A tryptophan in one of the target's loops was the landmark of this site: the framework and all three CDRs of the starting nanobody touched it. The target was a protein of peptidase inhibitor family I36 from Haloactinopolyspora, possibly a single domain of it. Every structure here was predicted, and every verdict on binding was computed from those structures rather than measured.

Target sequence: MPHPPRSRLLTTLLAVAAVTMTTATAAHATPGDEPSAGTPSGPLAAEMSRALELRPGGVQVSDNAMAWDGGDVVLVWPDPGAEAAPAGLGANVRTDLVERMDLDDALAQSAPAQSAPSDAAPSDGAAADGVSTMGDWRTCSPGYYCFYTGTYYNGSRLQFRTRCSGGAGAWGFSNVTSSWVNRNYNMIVRAYDYKGGRWLWTMRPGAMDTYVGSSDNNEMSYFRCQYV

Starting nanobody: QVQLVEYGGGSVQAGGYLRLSCVASGSVSSIYDAGWYRQAPGKERELVASIEDDGTINYADSVKGRFTISRDNAKNTVYLQMNSLKPEDTAVYYCAASFLYAGVGKYWGQGTQVTVSS

The predicted pose of the binder on its target:
């Protein structure tokens, strides 16, 4: 018997029926089946709680990651003190949720974290302003397009699989993007300072940018796609 | 290497008109999305107009009805027709464009001066 409550889409009606009786019927409440959206835990719990206040319905899937919309949207934070979010979903991945939310592609990058010694950092970006170490574009999951709060793919990573448009503020990403990667080969994604506003950049399938430039840095708050 | 070059800048009296062009060359194929920006002394660079491959056009409020962006894909060129020019339109005008096969999301031209005198 599955642990979490079932048929989440229908619980609204059942909840009304359950209110009529304290016995509501042992029936259906099986908490283990539904993703846990209520209480983030671990070293990033505060960040995740703020994200949930902004956009309800997020599910913590690891120590570093929260997913919305059945895995269509994933936000990954760096460990405290780290410059870059981990590949994949980071530490302590809830493998039951990976299956239920179809996160196999998002998880796919969890393995390669040991390959980059610090002396491999590129010289052109690392020396300019005492800039952080170079991140890795491969942290953007296959099939997603990704926005990063830091240059060179550092900082938090917000990634989308099929969503074609949206306000980045719904996930706390208004005016914070400094670099991006598009690994969704079916989409061209355009960035704007707001809906109907200034065009900032265009993200072609397979393209990426280590730094969007000083005039556009931290300006994006709306995006939309064109299918190819 | 991608190059964007602006043409058509110059000096004109208020009420006059100018037409800017931006020609893309180098090893890239065609302009995909494009725009015109301007920067007056002491001010931040601002969008003037943009034209996207899907036909979407946007104008800054300060130029709506006076400026028209257009493109000629066969010539890999983007235009800005500037009518009813005002002294506050004085700025360096920059072309910006994305390309179907090039890696970054926006490339910049070197800019062309537009000066509108009363």
């Amino acid at each position: 018997m599955p642990h979490p409550p079932r048929s989440r889409l229908l619980t609204t009606l059942l909840a009304v029926a359950a209110v009529t009786m304290t016995t509501a019927t042992a029936a259906h409440a099986t908490p283990g089946d539904e993703p846990s959206a209520g209480t983030p835990s671990g070293p990033l719990a505060a960040e995740m709680s703020r994200a949930l206040e902004l956009r309800p319905g997020g599910v913590q899937v690891s120590d570093n990651a929260m997913a919305w919309d059945g895995g269509d949207v994933v936000l990954v934070w760096p460990d405290p003190g780290a410059e870059a979010a981990p590949a994949g979903l980071g530490a302590n991945v809830r493998t039951d949720l990976v299956e239920r939310m179809d996160l196999d592609d998002a998880l796919a990058q969890s393995a390669p974290a040991q390959s980059a010694p610090s002396d491999a950092a590129p010289s052109d970006g690392a020396a300019a302003d005492g800039v952080s170490t170079m991140g890795d574009w491969r942290t953007c999951s296959p099939g997603y397009y990704c926005f990063y709060t830091g240059t060179y793919y550092n900082g938090s990573r917000l990634q989308f699989r099929t969503r074609c448009s949206g306000g980045a503020g719904a996930w706390g990403f208004s005016n914070v993007t400094s670099s991006w990667v598009n690994r969704n080969y079916n989409m061209i994604v355009r960035a704007y300072d707001y809906k109907g506003g200034r065009w900032l950049w265009t993200m072609r399938p397979g393209a990426m940018d280590t730094y969007v430039g000083s005039s556009d840095n931290n300006e994006m708050s709306y995006f939309r796609c064109q299918y190819v | 290497q991608v190059q964007l070059v602006e043409y058509g800048g110059g000096s004109v009296q208020a009420g006059g008109y100018l037409r800017l062009s931006c020609v893309a060359s180098g090893s890239v194929s065609s302009i995909y999305d494009a725009g015109w920006y301007r920067q007056a002394p002491g001010k931040e660079r601002e969008l003037v107009a943009s034209i996207e491959d899907d036909g979407t056009i946007n104008y800054a409020d300060s130029v709506k009805g006076r400026f028209t962006i257009s493109r000629d894909n066969a010539k890999n060129t983007v235009y800005l027709q500037m009518n009813s020019l005002k002294p506050e339109d004085t700025a360096v005008y920059y072309c910006a464009a994305s390309f179907l096969y090039a890696g970054v999301g926006k490339y910049w031209g070197q800019g062309t001066q537009v000066t509108v005198s009363s």

Positions were numbered sequentially along each chain, not by an antibody scheme. The landmark was the target's W199, in a loop that also carried R198. Strands of the target contributed I188, R190, Y192, T202, D209, R224 and Q226. Each round altered the best design so far.

## Round 1: position 33

Under a change from D to Y at position 33, the predicted interface became much weaker. The binder's D33, in CDR1, had formed a salt bridge with the target's R190, hydrogen-bonded to T202 and packed against W199. With tyrosine, the binder could not be placed reliably. Losing the negative charge and adding a bulky ring were both plausible causes, and the change was dropped.

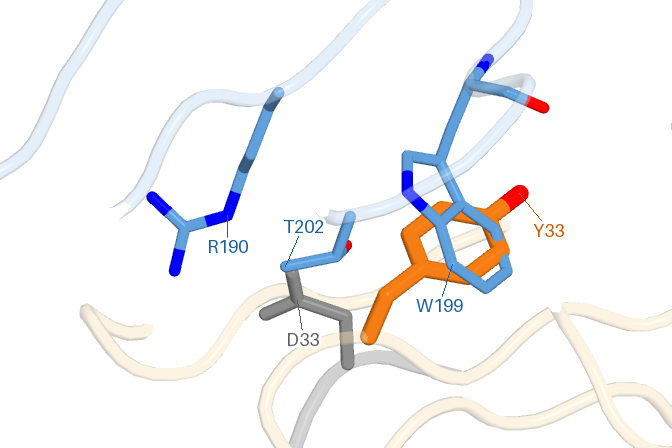
D to Y at position 33, overlaid on the earlier pose near R190, W199 and T202, with the old side chain gray, the new one orange and the target's residues blue. Only one of the repeated predictions is pictured each time, with dashes for its possible hydrogen bonds; the discussion ignores those that don't recur across predictions.

## Round 2: positions 34 and 105

The computation for A to P at position 34, together with G to E at position 105, gave far weaker binding. The binder's A34, in CDR1, had only grazed the target's W199, while G105, in CDR3, had made a backbone-to-backbone hydrogen bond with T202. No trustworthy complex emerged, and neither change was kept. Proline restricts the backbone and glutamate adds bulk and charge, so either could have been responsible.

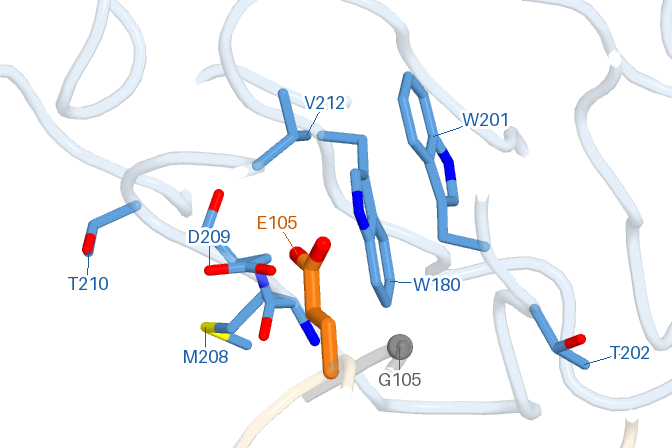
G to E at position 105, overlaid on the earlier pose near the target's W180, W201, T202 and D209.

## Round 3: position 32

Changing Y to H at position 32 sharply weakened predicted binding. The binder's Y32, in CDR1, had rested against the target's I188 and hydrogen-bonded to Q226. The histidine variant had no dependable pose and was discarded. Its smaller, more polar ring may have been a poor partner for the hydrocarbon side chain of I188.

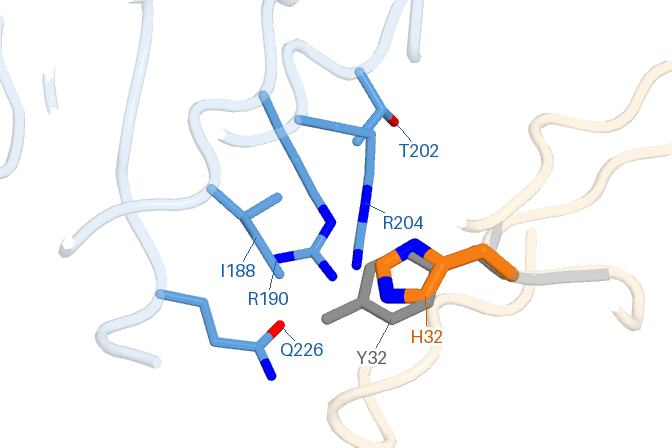
Y to H at position 32, with the target's I188, T202, R204 and Q226.

## Round 4: position 105

With G to T at position 105, the modelled affinity fell steeply. The binding arrangement became uncertain, so the hydrogen bond from the binder's G105 to the target's T202 could no longer be followed. Such a bond draws two backbones close together, and there was probably little room for a side chain. That reading also fitted the glutamate in round 2. Glycine stayed.

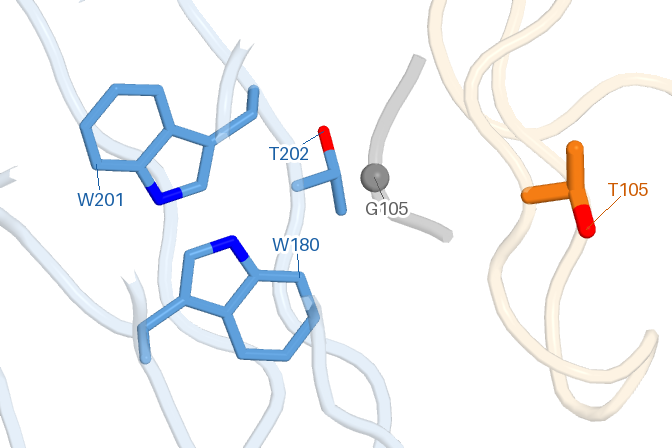
G to T at position 105, overlaid on the earlier pose beside the target's W180, W201 and T202.

## Round 5: position 32

In the model, Y to R at position 32 appeared to leave the binder much worse at binding. The ring that had met the target's I188 and Q226 was gone, and no convincing pose was found. Like histidine, arginine put a more polar group by a hydrophobic residue, and it may also have been repelled by the target's R190 and R204. It was not kept.

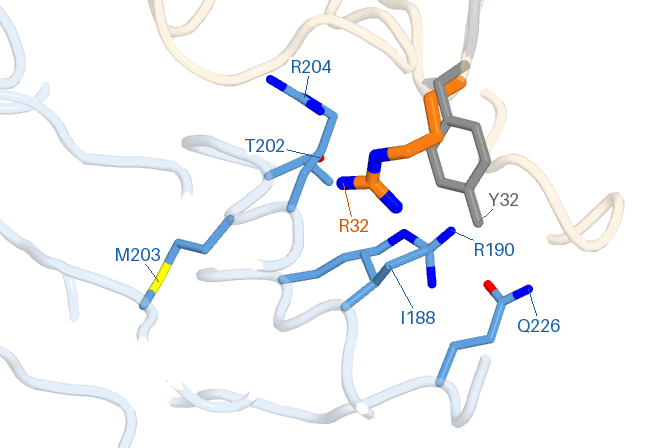
R in place of Y at position 32, overlaid on the earlier pose near the target's I188, R190, R204 and Q226.

## Round 6: position 56

Under T to R at position 56, the predicted interface became stronger. The binder's T56, in CDR2, had scarcely reached the target's R224, whereas R56 packed against it. Elsewhere, the binder's Y101 lost its backbone hydrogen bond to R204.

Two positive charges side by side might seem unfavorable, but arginines can stack their flat ends. The binder's E52 and D54, already paired with R224, may also have offset the repulsion. This variant became the best design so far.

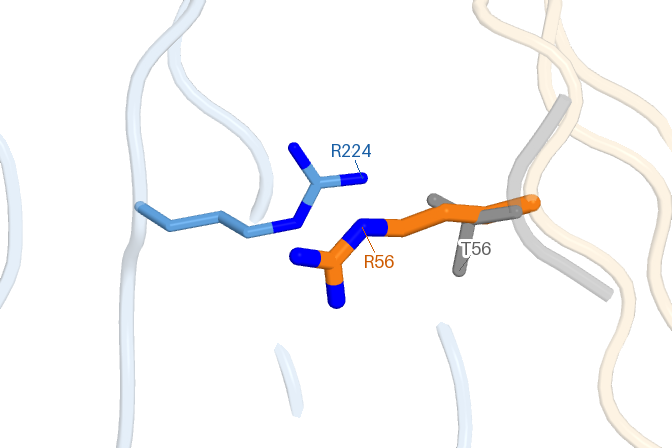
T to R at position 56, next to the target's R224.

## Round 7: positions 34 and 96

For A to M at position 34 combined with A to M at position 96, the computed binding was far weaker. Both binder alanines, in CDR1 and CDR3 respectively, had lightly touched the target's W199. With the methionines, the complex could not be modelled with confidence. The longer side chains may have crowded W199 or disturbed the nanobody's own packing. Neither could be blamed individually, and both were dropped.

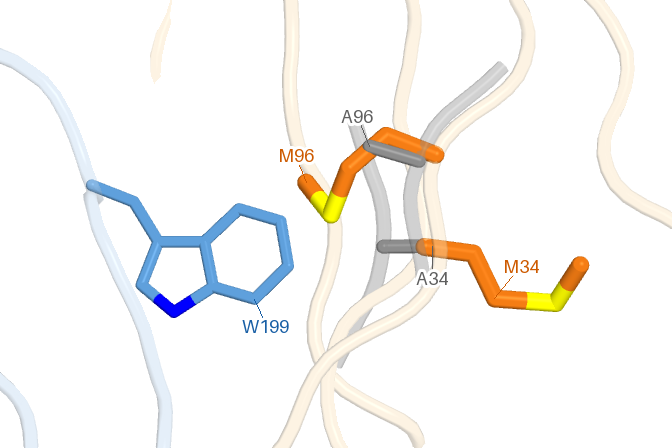
A to M at positions 34 and 96, overlaid on the earlier pose around the target's W199.

## Round 8: position 103

Changing G to R at position 103 greatly weakened predicted binding. The binder's G103, in CDR3, had brushed the target's W180, A207 and M208. R103 packed on M208 and formed a backbone-to-backbone hydrogen bond with it, so the contacts did not explain the loss. The loop may have needed glycine's flexibility, and G103 was retained.

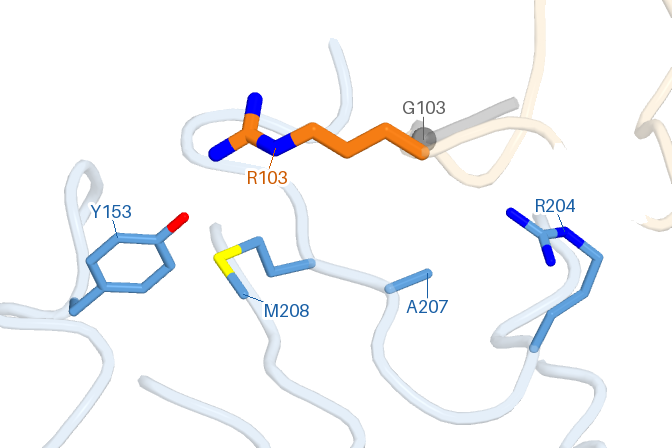
G to R at position 103, with the target's Y153, R204, A207 and M208.

## Round 9: position 98

The variant with S to G at position 98 had a much lower predicted affinity. The binder's S98, in CDR3, had made glancing contact with the target's W199 and T202, and glycine kept only the touch on W199. So small a difference hardly accounted for the result, although serine may have helped hold the loop in shape. The change was rejected.

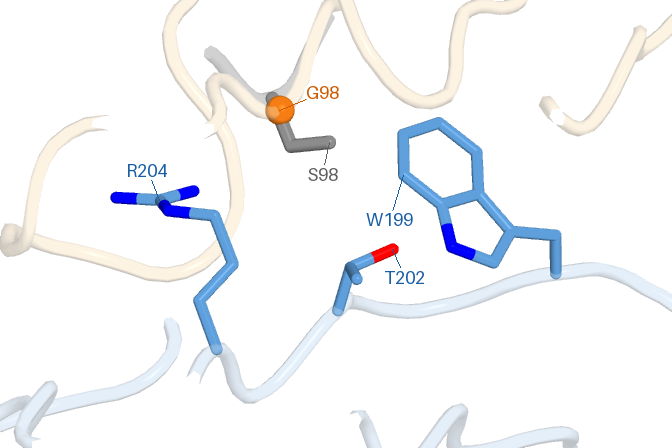
S to G at position 98, near the target's W199, T202 and R204.

## Round 10: position 32

In the model, Y to F at position 32 appeared to make the binder better at binding. The binder's Y32 by now packed on the target's I188 and T202. F32 preserved that packing while giving up the hydrogen bond to Q226, and the binder's A102 gained a backbone hydrogen bond to R204.

Taken with histidine and arginine, this suggested that the position needed a hydrophobic ring, and that the hydroxyl was dispensable. F32 joined R56 in the best design so far.

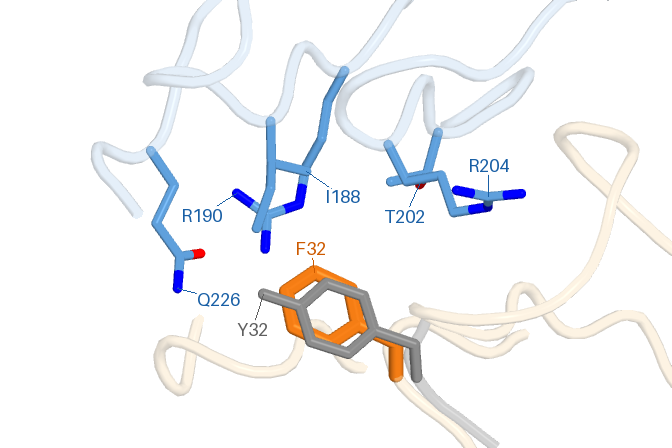
Y to F at position 32, with the target's I188, T202, R204 and Q226.

## Round 11: position 104

Under V to L at position 104, the predicted interface was neither clearly stronger nor clearly weaker. The binder's V104, in CDR3, had packed against the target's D209, while leucine only skimmed D209 and T202. A hydrocarbon side chain probably had little to offer an aspartate in either case. Valine stayed.

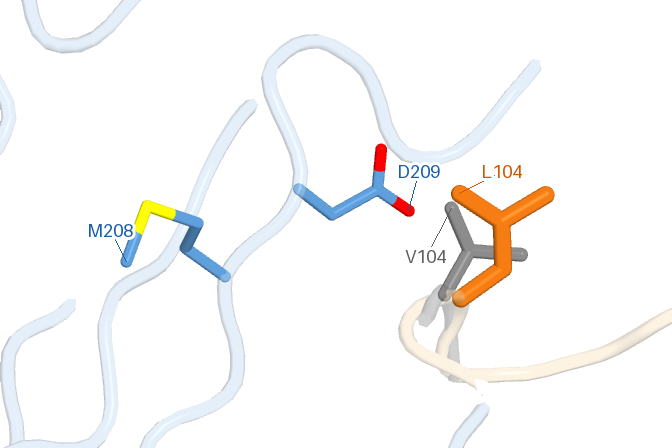
V to L at position 104, beside the target's M208 and D209.

## Round 12: position 52

The computation for E to H at position 52 gave essentially unaltered binding. The binder's E52, in CDR2, had formed salt bridges with the target's R190 and R224 and a hydrogen bond with Y192. H52 lost these and packed on R190 and W199.

The binder's D54 also lost its salt bridge to R224, and N58 its hydrogen bond to the target's G197, while K106 gained one to the backbone of W199. The new contacts may have compensated, though they did not fully explain the tie. E52 was kept.

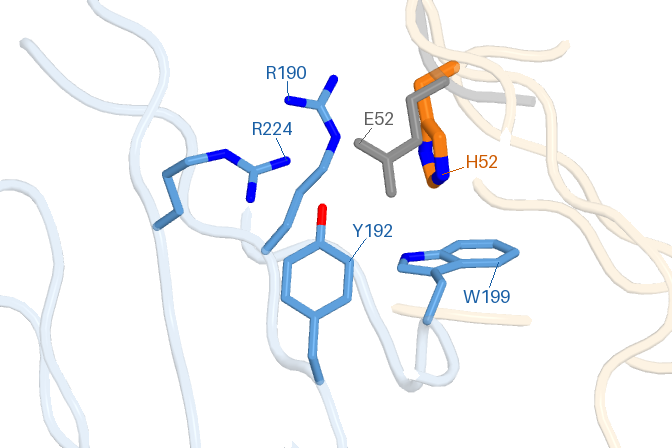
E to H at position 52, among the target's R190, Y192, W199 and R224.

## Round 13: positions 33 and 99

Changing D to T at position 33 along with F to V at position 99 severely weakened predicted binding. The binder's D33 had been paired with the target's R190, while F99, in CDR3, by now made only slight contact with R204. The variant yielded no reliable pose and was set aside. As in round 1, the negative charge at position 33 was gone, which made it a likely suspect, but the change at 99 could not be excluded.

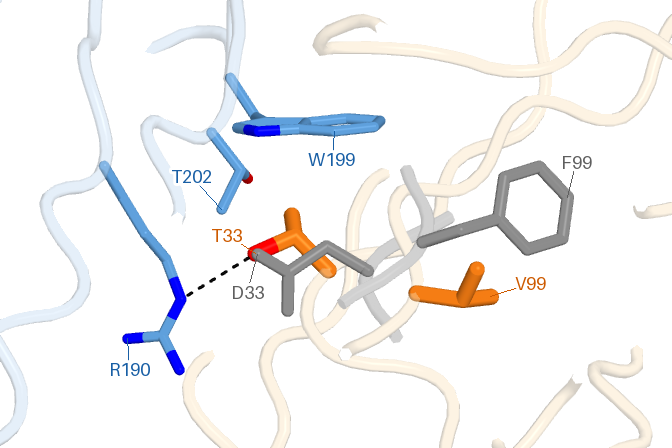
D to T at position 33 and F to V at position 99, overlaid on the earlier pose near the target's R190, W199 and T202.

## Round 14: positions 100 and 104

With L to V at position 100 and V to K at position 104, both in CDR3, the predicted affinity increased. The binder's V100 kept the backbone hydrogen bond to the target's R204, and K104 packed on D209 as valine had. Lysine's charge may have suited that aspartate, although no salt bridge appeared.

Elsewhere, the binder's F32 gained packing on R204, N58 a hydrogen bond to the backbone of G196, and K106 one to the backbone of W199. A102 lost its bond to R204. Neither change could be credited alone, and both were carried forward.

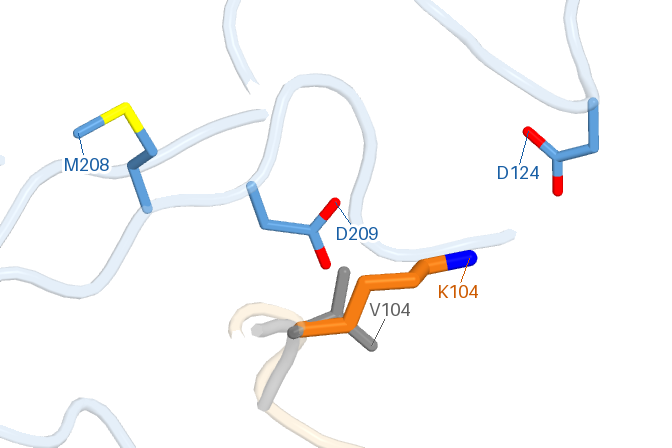
V to K at position 104, with the target's D124, M208 and D209.

## What the predictions favored

The best design overall carried F32, R56, V100 and K104. Its modelled interface was confident, and its predicted binding was far better than that of the starting nanobody.

Final nanobody: QVQLVEYGGGSVQAGGYLRLSCVASGSVSSIFDAGWYRQAPGKERELVASIEDDGRINYADSVKGRFTISRDNAKNTVYLQMNSLKPEDTAVYYCAASFVYAGKGKYWGQGTQVTVSS

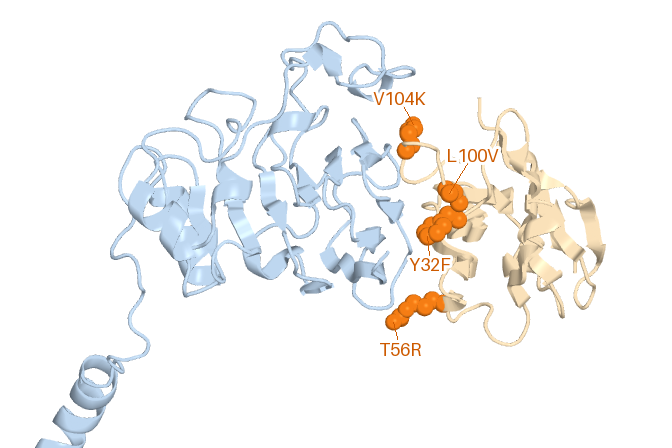
The final complex, with the target pale blue, the binder pale orange and the side chains that differ from the start as orange spheres.

In CDR1, the predictions favored a hydrophobic ring at position 32 against the target's I188, and aspartate at 33 facing R190 and T202. In CDR2, the binder's E52 and D54 paired with the target's R190 and R224, though histidine was tolerated at 52, and arginine at 56 was preferred to threonine.

In CDR3, the predictions favored glycine at 103 and 105, serine at 98, and V100 with K104 as a pair. The binder's K106 formed a salt bridge with the target's D216, and framework residues Y37 and L47 packed on R198, but these positions were never varied.

The changes to avoid, by these predictions, were histidine or arginine at 32, loss of the acid at 33, side chains in place of those CDR3 glycines, glycine at 98, and paired methionines at 34 and 96 beside the target's W199.